The target is a cupin domain-containing protein from Actinomycetota, and the sequence here may be just one domain of it.

Target sequence: MTNIEEPLFDEAREEPGFRARRARLGRQAGSERLGASLWELAPGEAAYPYHYHLAEEELLIVLEGEPSLRTPTGWRQLHHGEVVGFLRGEDGSHQILNRTEETVRFLAISTSGEPDLVMYPDSGKLGAFQRLPEGDGLRAMFRLADAVDYHDGEVPPANR

Starting design, a helical minibinder of 81 residues: GYEGLSDRELYDAVLALRDELWRISRKMNDTGEPAPEEEAEKFLSKFYDLGEALKGSKDREAKIRFRFLRVNAAAVFGVDL

Predicted starting complex, target first:
């Protein structure tokens, strides 16, 4: 049984400064249109780079510890039980950092959609993520500076 | 004012006021000081006027963005809105 108090962590990230554990509770509970993930951060670690989703909105609920939240309005510390919303688009840009000496846990709930498009303002990237029934589809990062014109590389069809 | 604006103009006004809130917040973070009272009052005057103008709008997206702006402005200025 899926249980937030006894989570089954199914992803671990090991990049220094971004070490985190994630339990994809929504998938474990069989949700189709709602994402729910429990995130756990050791002291000094961030859950992810600063980002926003183009189509998904999110809620974040603090379960343990006092994470620092970055949004377009700056950094602020969150407290146990706080609920924060992130709209789709640039308004919902966010990053979570554990600046404390204690473990941080938070629940992230989202409107789950396929494919997912994620913008990373700090690094100028776009992430495109597609999930297929029998494995992964597109999962790629693109530099926005490398965007091409709509017709770049296209050849008109032959006249008849 | 915001009277007589089209739905598109009202949406753009919400985004413009959001951008102003972001600029104020960055300055507060950079200086470690709260926003000057006059600056906060000027922002909130625009906020209330825009809210009034949006009552007549059918643009659901503008209203959603305005509601989010209210949440963030309340946090930035430490007030109930």
């Amino acid at each position: 049984m899926t249980n937030i108090e006894e989570p089954l962590f199914d992803e671990a990230r090991e990049e220094p400064g971004f070490r985190a554990r994630r339990a994809r509770l929504g998938r474990q509970a069989g949700s189709e249109r709602l994402g729910a993930s429990l995130w756990e951060l050791a002291p000094g670690e961030a859950a992810y780079p600063y980002h926003y989703h183009l189509a998904e909105e999110e809620l974040l609920i603090v379960l343990e510890g006092e994470p620092s939240l970055r949004t377009p309005t700056g950094w602020r510390q969150l407290h146990h039980g706080e609920v924060v919303g992130f709209l789709r688009g640039e308004d919902g840009s966010h990053q979570i950092l554990n600046r404390t000496e204690e473990t941080v846990r938070f629940l992230a709930i989202s409107t789950s959609g396929e494919p997912d498009l994620v913008m990373y303002p700090d690094s100028g990237k776009l992430g495109a993520f597609q999930r297929l029934p029998e494995g992964d589809g597109l999962r790629a990062m693109f530099r926005l500076a490398d965007a091409v014109d709509y017709h770049d590389g296209e050849v008109p069809p032959a006249n008849r | 004012g915001y009277e007589g604006l089209s739905d598109r103009e009202l949406y753009d006004a919400v985004l413009a006021l959001r951008d102003e809130l972001w600029r104020i917040s960055r300055k507060m973070n950079d200086t470690g000081e709260p926003a000057p009272e006059e600056e906060a009052e000027k922002f909130l005057s625009k906020f209330y006027d825009l809210g009034e103008a949006l009552k007549g709008s059918k643009d659901r997206e503008a209203k959603i963005r305005f509601r989010f702006l209210r949440v963030n402005a309340a946090a930035v200025f430490g007030v109930d809105l």

The site consists of loops and neighbouring strands. Helix 1 of the starting binder meets target Pro72, Thr73, Glu90 and Asp91, while helix 3 lies across target Gly85, Leu87, Arg88 and Asp91 and also reaches Thr73. All structures and changes in binding described here are computed, not measured.

## Mutant 1: position 29

The variant with tyrosine in place of Asn29 shows far poorer predicted binding than the starting design. Binder Asn29, on helix 1, hydrogen-bonds to the backbone of target Thr73, and the mutant cannot be placed reliably on the target. A large ring may fit badly where a short amide reaches the loop.

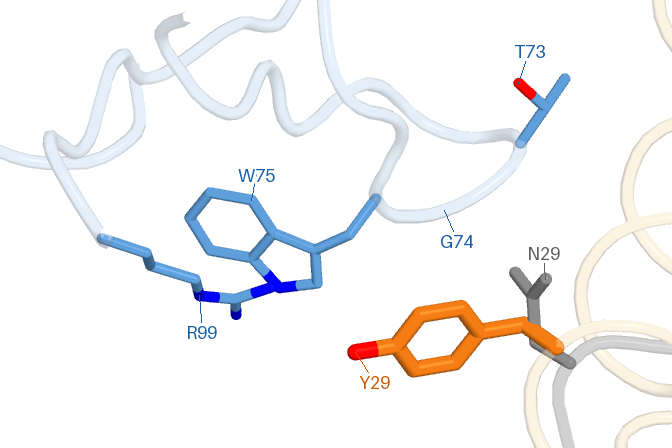
Tyrosine (orange) in place of binder Asn29 (gray), laid onto the earlier pose, with target Thr73, Gly74, Trp75 and Arg99 in blue. Only one of the repeated predictions is pictured each time, with dashes for its possible hydrogen bonds; some don't hold up in repeat predictions, and the text doesn't count them.

## Mutant 2: position 65

Methionine in place of Arg65 is computed against the running best, and the outcome is strongly negative for binding. On helix 3, the arginine rests against target Leu87, hydrogen-bonds to the backbone of target Arg88 and forms a salt bridge with target Asp91. No dependable pose emerges with methionine, which could supply packing but lacks the charge and hydrogen-bond donors.

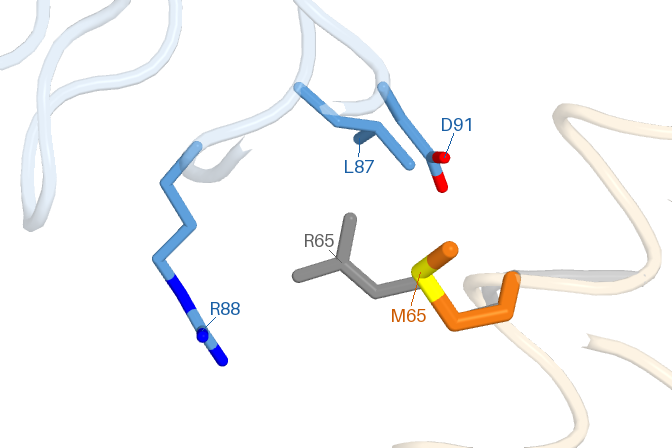
Methionine in place of binder Arg65, laid onto the earlier pose beside target Leu87, Arg88 and Asp91.

## Mutant 3: positions 61 and 64

Bearing arginine in place of both Glu61 and Ile64, the binder is predicted to bind the target much less strongly. On helix 3, Glu61 pairs with target Arg88 and Ile64 touches target Leu87. The mutant's placement is uncertain. Repulsion from target Arg88 and lost nonpolar contact are both plausible, but the swaps cannot be judged separately.

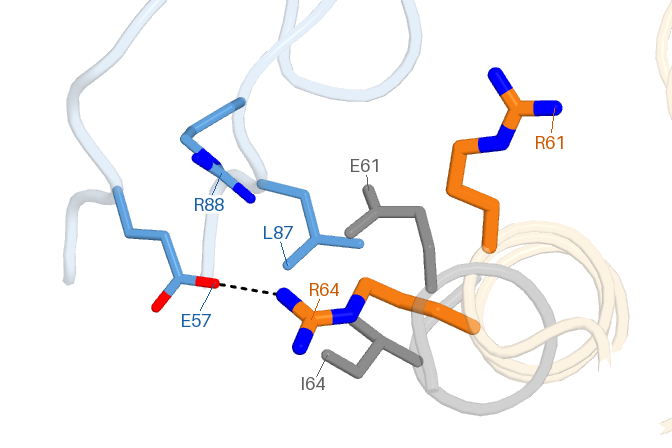
Arginines in place of binder Glu61 and Ile64, with target Glu57, Leu87 and Arg88.

## Mutant 4: position 65

Relative to the running best, aspartate in place of Arg65 seems to strongly disfavor complex formation in the model. There is no trustworthy pose, but the swap would put a short acid where arginine pairs with target Asp91. Together with methionine, it suggests that this position needs a positive charge with reach.

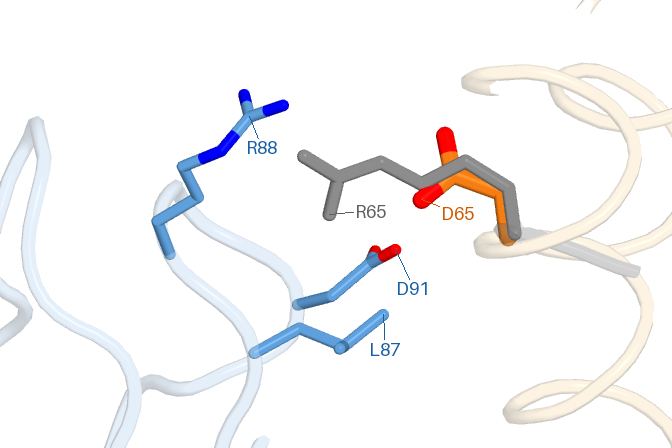
Aspartate in place of binder Arg65, laid onto the earlier pose near target Leu87, Arg88 and Asp91.

## Mutant 5: position 72

With arginine in place of Asn72, predicted binding rises. The asparagine, on helix 3, has no lasting contact with the target. Arginine lies against target Thr71 and hydrogen-bonds to the backbone of target Gly85, probably because its longer side chain spans a gap that asparagine cannot. This mutant becomes the running best.

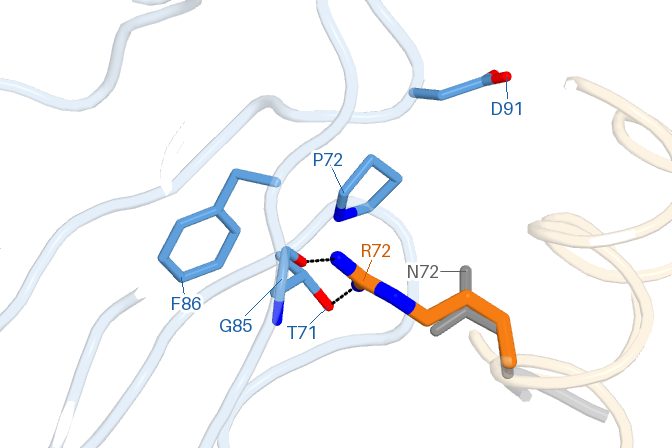
Arginine in place of binder Asn72, with target Thr71, Pro72, Gly85, Phe86 and Asp91.

## Mutant 6: positions 61 and 76

Carrying tyrosine in place of Glu61 and glutamine in place of Val76, the binder is expected to bind far worse than the running best. Both are on helix 3, where Glu61 forms a salt bridge with target Arg88 and Val76 sits against target Thr73. The mutant has no clear pose. Losing the charge pair may matter, though neither swap is isolated.

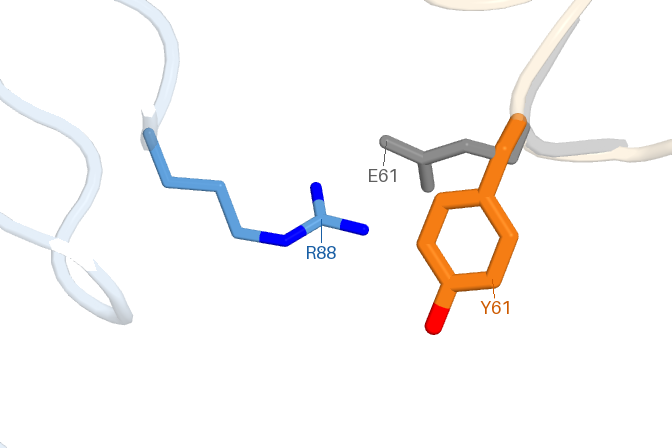
Tyrosine in place of binder Glu61, laid onto the earlier pose next to target Arg88.

## Mutant 7: position 22

The variant with histidine in place of Trp22 shows much poorer modelled binding. The tryptophan, on helix 1, covers target Pro72 and Glu90, and with histidine the complex is left unresolved. Proline often packs well against broad aromatic faces, so the smaller, more polar ring may offer too little surface.

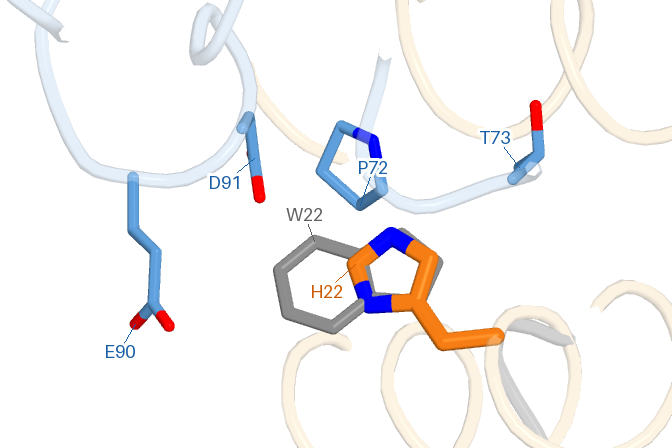
Histidine in place of binder Trp22, laid onto the earlier pose with target Pro72, Thr73, Glu90 and Asp91.

## Mutant 8: position 68

Computed against the running best, valine in place of Phe68 is negative for binding. The phenylalanine, on helix 3, lies across target Gly85, Phe86, Leu87 and Asp91. The mutant's contacts cannot be read reliably, but a short, branched side chain probably leaves much of that patch uncovered.

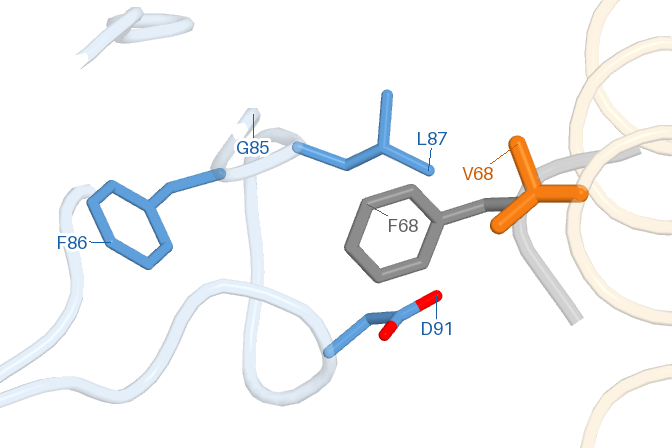
Valine in place of binder Phe68, with target Gly85, Phe86, Leu87 and Asp91.

## Mutant 9: position 21

Bearing phenylalanine in place of Leu21, the binder is predicted to bind more strongly. The leucine, on helix 1, makes no consistent target contact, and the new ring only grazes target Thr73. Nearby, binder Trp22 and Arg26 come to rest on Thr73, and Arg26 hydrogen-bonds to the backbone of target Pro72.

Meanwhile, binder Asn29 loses its bond to target Thr73, binder Phe68 leaves target Phe86, and binder Arg72 leaves target Thr71. The benefit may come from this resettling, though the contacts give no clear cause. The swap joins Arg72 in the running best.

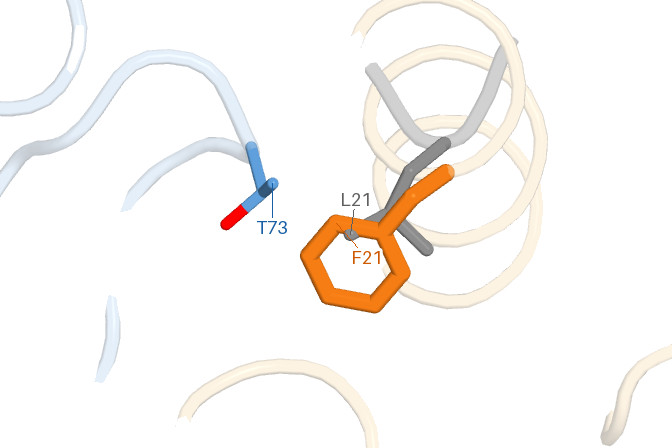
Phenylalanine in place of binder Leu21, near target Thr73.

## Mutant 10: position 68

Relative to the running best, histidine in place of Phe68 is predicted to strongly disfavor complex formation. Phenylalanine touches target Gly85, Leu87 and Asp91, whereas histidine keeps only Leu87. Binder Arg65 also loses contact with that leucine. A smaller, polar ring appears to cover this patch poorly.

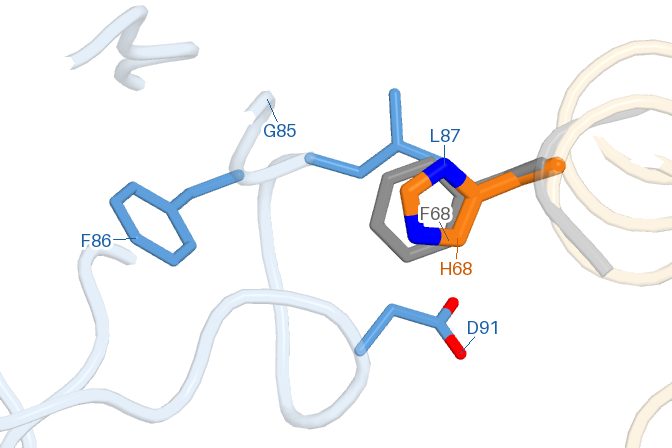
Histidine in place of binder Phe68, with target Gly85, Phe86, Leu87 and Asp91.

## Mutant 11: positions 29 and 72

With phenylalanine in place of Asn29 and alanine in place of Arg72, computed binding falls sharply. In the running best, Asn29 brushes target Thr73, Gly74 and Trp75, and Arg72 bonds to the backbone of target Gly85. No reliable complex is found for the mutant. Alanine cannot make that bond, and the ring at position 29 recalls the earlier tyrosine, so either swap could contribute.

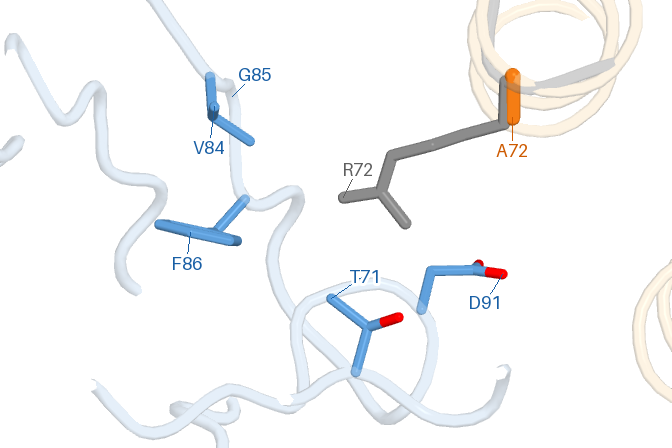
Alanine in place of binder Arg72, laid onto the earlier pose with target Thr71, Val84, Gly85, Phe86 and Asp91.

## Mutant 12: position 64

Carrying tyrosine in place of Ile64, the binder is modelled as binding far worse than the running best. Tyrosine keeps isoleucine's contact with target Leu87, meets target Arg88 and hydrogen-bonds to target Glu57, but binder Arg65 comes off Leu87. The bulky ring may disturb its neighbour at a cost that the added contacts do not repay.

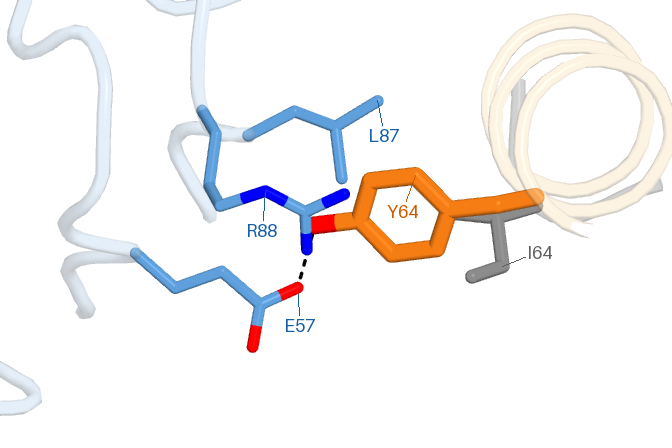
Tyrosine in place of binder Ile64, with target Glu57, Leu87 and Arg88.

## Mutant 13: position 22

The variant with histidine in place of Trp22, this time alongside binder Phe21, shows far poorer predicted binding. Here the tryptophan spans target Pro72, Thr73 and Glu90, and histidine again gives no dependable placement. The preference for a broad ring seems to hold in both backgrounds.

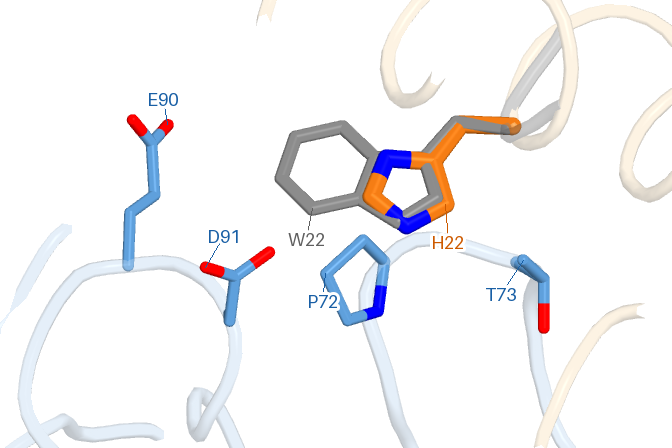
Histidine in place of binder Trp22, laid onto the earlier pose among target Pro72, Thr73, Glu90 and Asp91.

## Mutant 14: positions 25 and 75

Glycine in place of Ser25 and glutamate in place of Ala75 are computed against the running best, and the outcome is strongly positive for binding. On helix 3, alanine has no regular partner, while glutamate forms a salt bridge with target Arg76. On helix 1, serine presses against target Thr73, which glycine only skims.

Binder Phe21 now settles on target Thr73 as binder Trp22 leaves it, binder Asn29 meets target Gly74, and binder Phe68 regains target Phe86. The new charge pair may help, and glycine may make room for the loop, but their shares are unknown. Both swaps enter the running best.

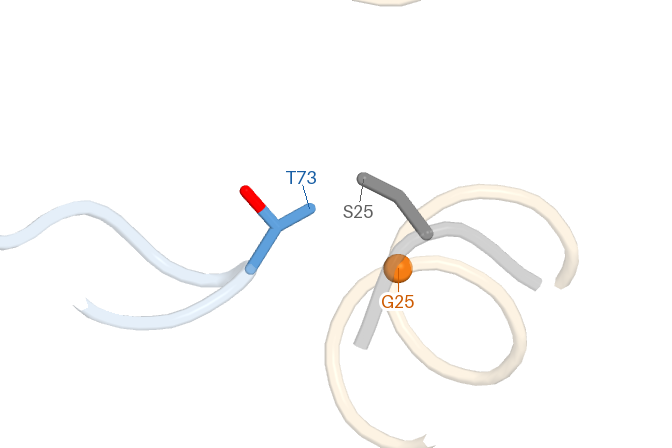
Glycine in place of binder Ser25, beside target Thr73.

## Mutant 15: positions 68 and 76

Bearing tryptophan in place of Phe68 and glutamine in place of Val76, the binder is expected to bind less strongly. Tryptophan touches the same target residues as phenylalanine, and glutamine, like valine, hardly reaches target Thr73. The losses are on helix 1, where Phe21 parts from target Thr73, and Asn29 loses target Gly74 and a hydrogen bond to the backbone of target Trp75. The larger ring might shift the binder, but glutamine could also be responsible.

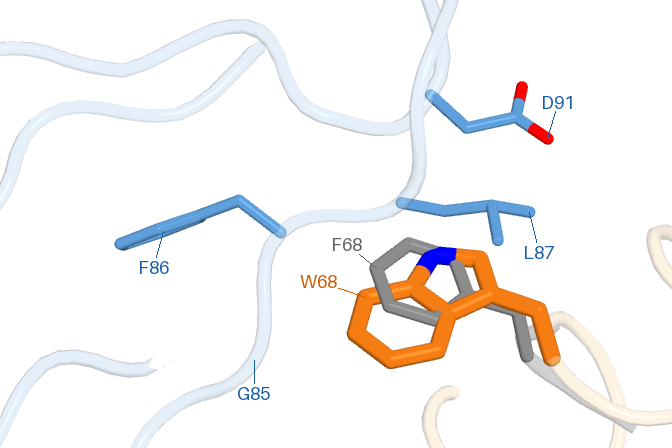
Tryptophan in place of binder Phe68, with target Gly85, Phe86, Leu87 and Asp91.

## Mutant 16: positions 8 and 68

Relative to the running best, alanine in place of Arg8 with tyrosine in place of Phe68 seems to leave modelled complex formation about the same. Position 8, on helix 1, has no persistent target contact with either side chain. Tyrosine preserves phenylalanine's packing and adds a hydrogen bond to the backbone of target Gly85. Neither swap is kept.

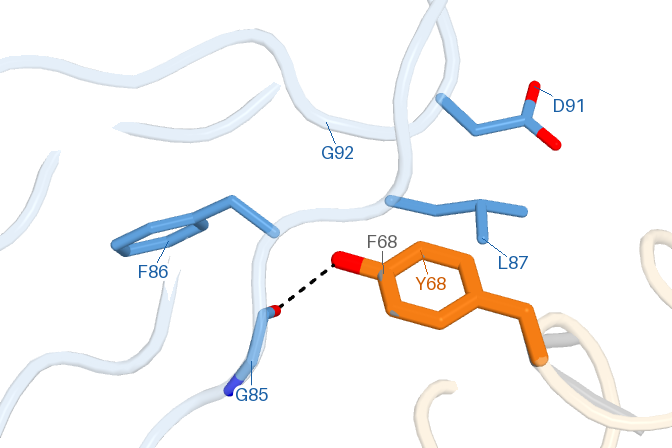
Tyrosine in place of binder Phe68, with target Gly85, Phe86, Leu87, Asp91 and Gly92.

## Mutant 17: position 68

With tyrosine in place of Phe68 as the only swap, predicted binding stays about level. The ring again keeps the old contacts and bonds to target Gly85, which may only offset the cost of taking its hydroxyl out of water. By comparison, the preceding swap at binder Arg8 appears to matter little. The running best retains phenylalanine.

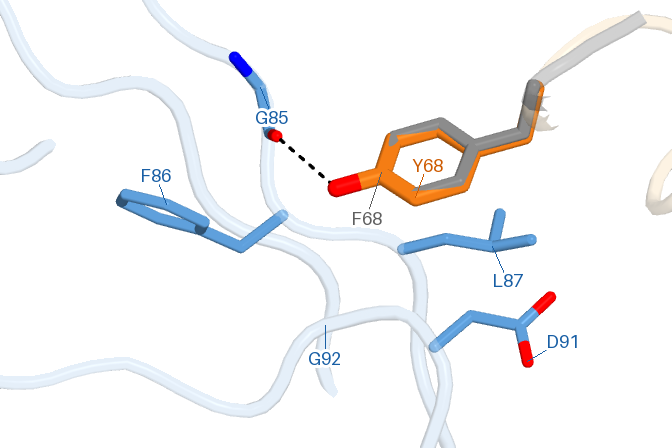
Tyrosine in place of binder Phe68, near target Gly85, Phe86, Leu87, Asp91 and Gly92.

## Mutant 18: position 22

Carrying tyrosine in place of Trp22, the binder is predicted to bind far worse than the running best. Tyrosine stays against target Pro72 and gains a hydrogen bond to target Asp91, but loses tryptophan's contact with target Glu90. As with histidine, a single ring seems too small to bridge these loops.

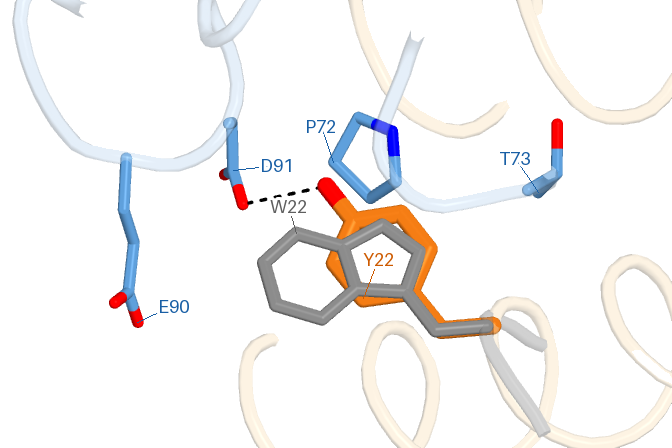
Tyrosine in place of binder Trp22, with target Pro72, Thr73, Glu90 and Asp91.

## The overall best

Mutant 14 is the overall best, with far better predicted binding than the start. It carries phenylalanine in place of Leu21, glycine in place of Ser25, arginine in place of Asn72 and glutamate in place of Ala75, and its interface is modelled with confidence.

Final sequence: GYEGLSDRELYDAVLALRDEFWRIGRKMNDTGEPAPEEEAEKFLSKFYDLGEALKGSKDREAKIRFRFLRVRAAEVFGVDL

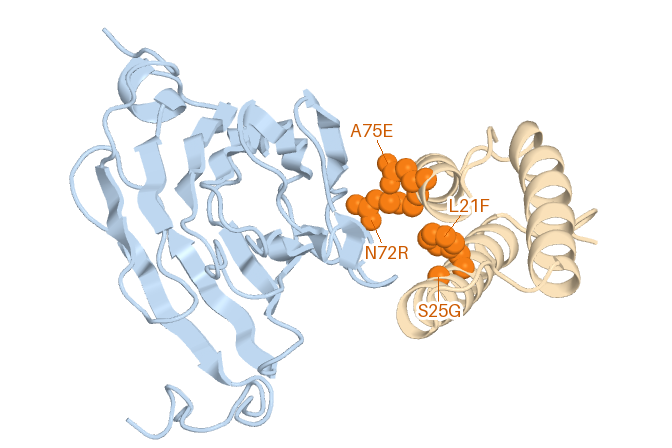
The final complex, with the target pale blue, the binder pale orange and the side chains that differ from the start as orange spheres.

## What this target wants

The predictions favor an aromatic and nonpolar centre on the binder. Trp22 covers target Pro72 and Glu90, Ile64 meets target Leu87, and phenylalanine or tyrosine at position 68 lies over target Gly85, Phe86, Leu87 and Asp91.

Around it, they favor complementary charges: binder Arg65 for target Asp91, binder Glu61 for target Arg88, and binder Glu75 for target Arg76, though both glutamates are tested only in paired swaps. Binder Arg18 also pairs with target Asp91 but is never varied. A long hydrogen-bond donor, binder Arg72, reaches the backbone of target Gly85. Facing the target's Thr73 loop, the preferred combination is binder Phe21, Gly25 and Asn29, with the glycine's own effect unresolved.

The predictions argue against smaller side chains at binder positions 22 and 68, aromatic rings at 29, tyrosine at 64, and removing or reversing the paired charges. An extra hydrogen bond brings no assured gain in predicted binding, particularly when existing packing is lost along with it.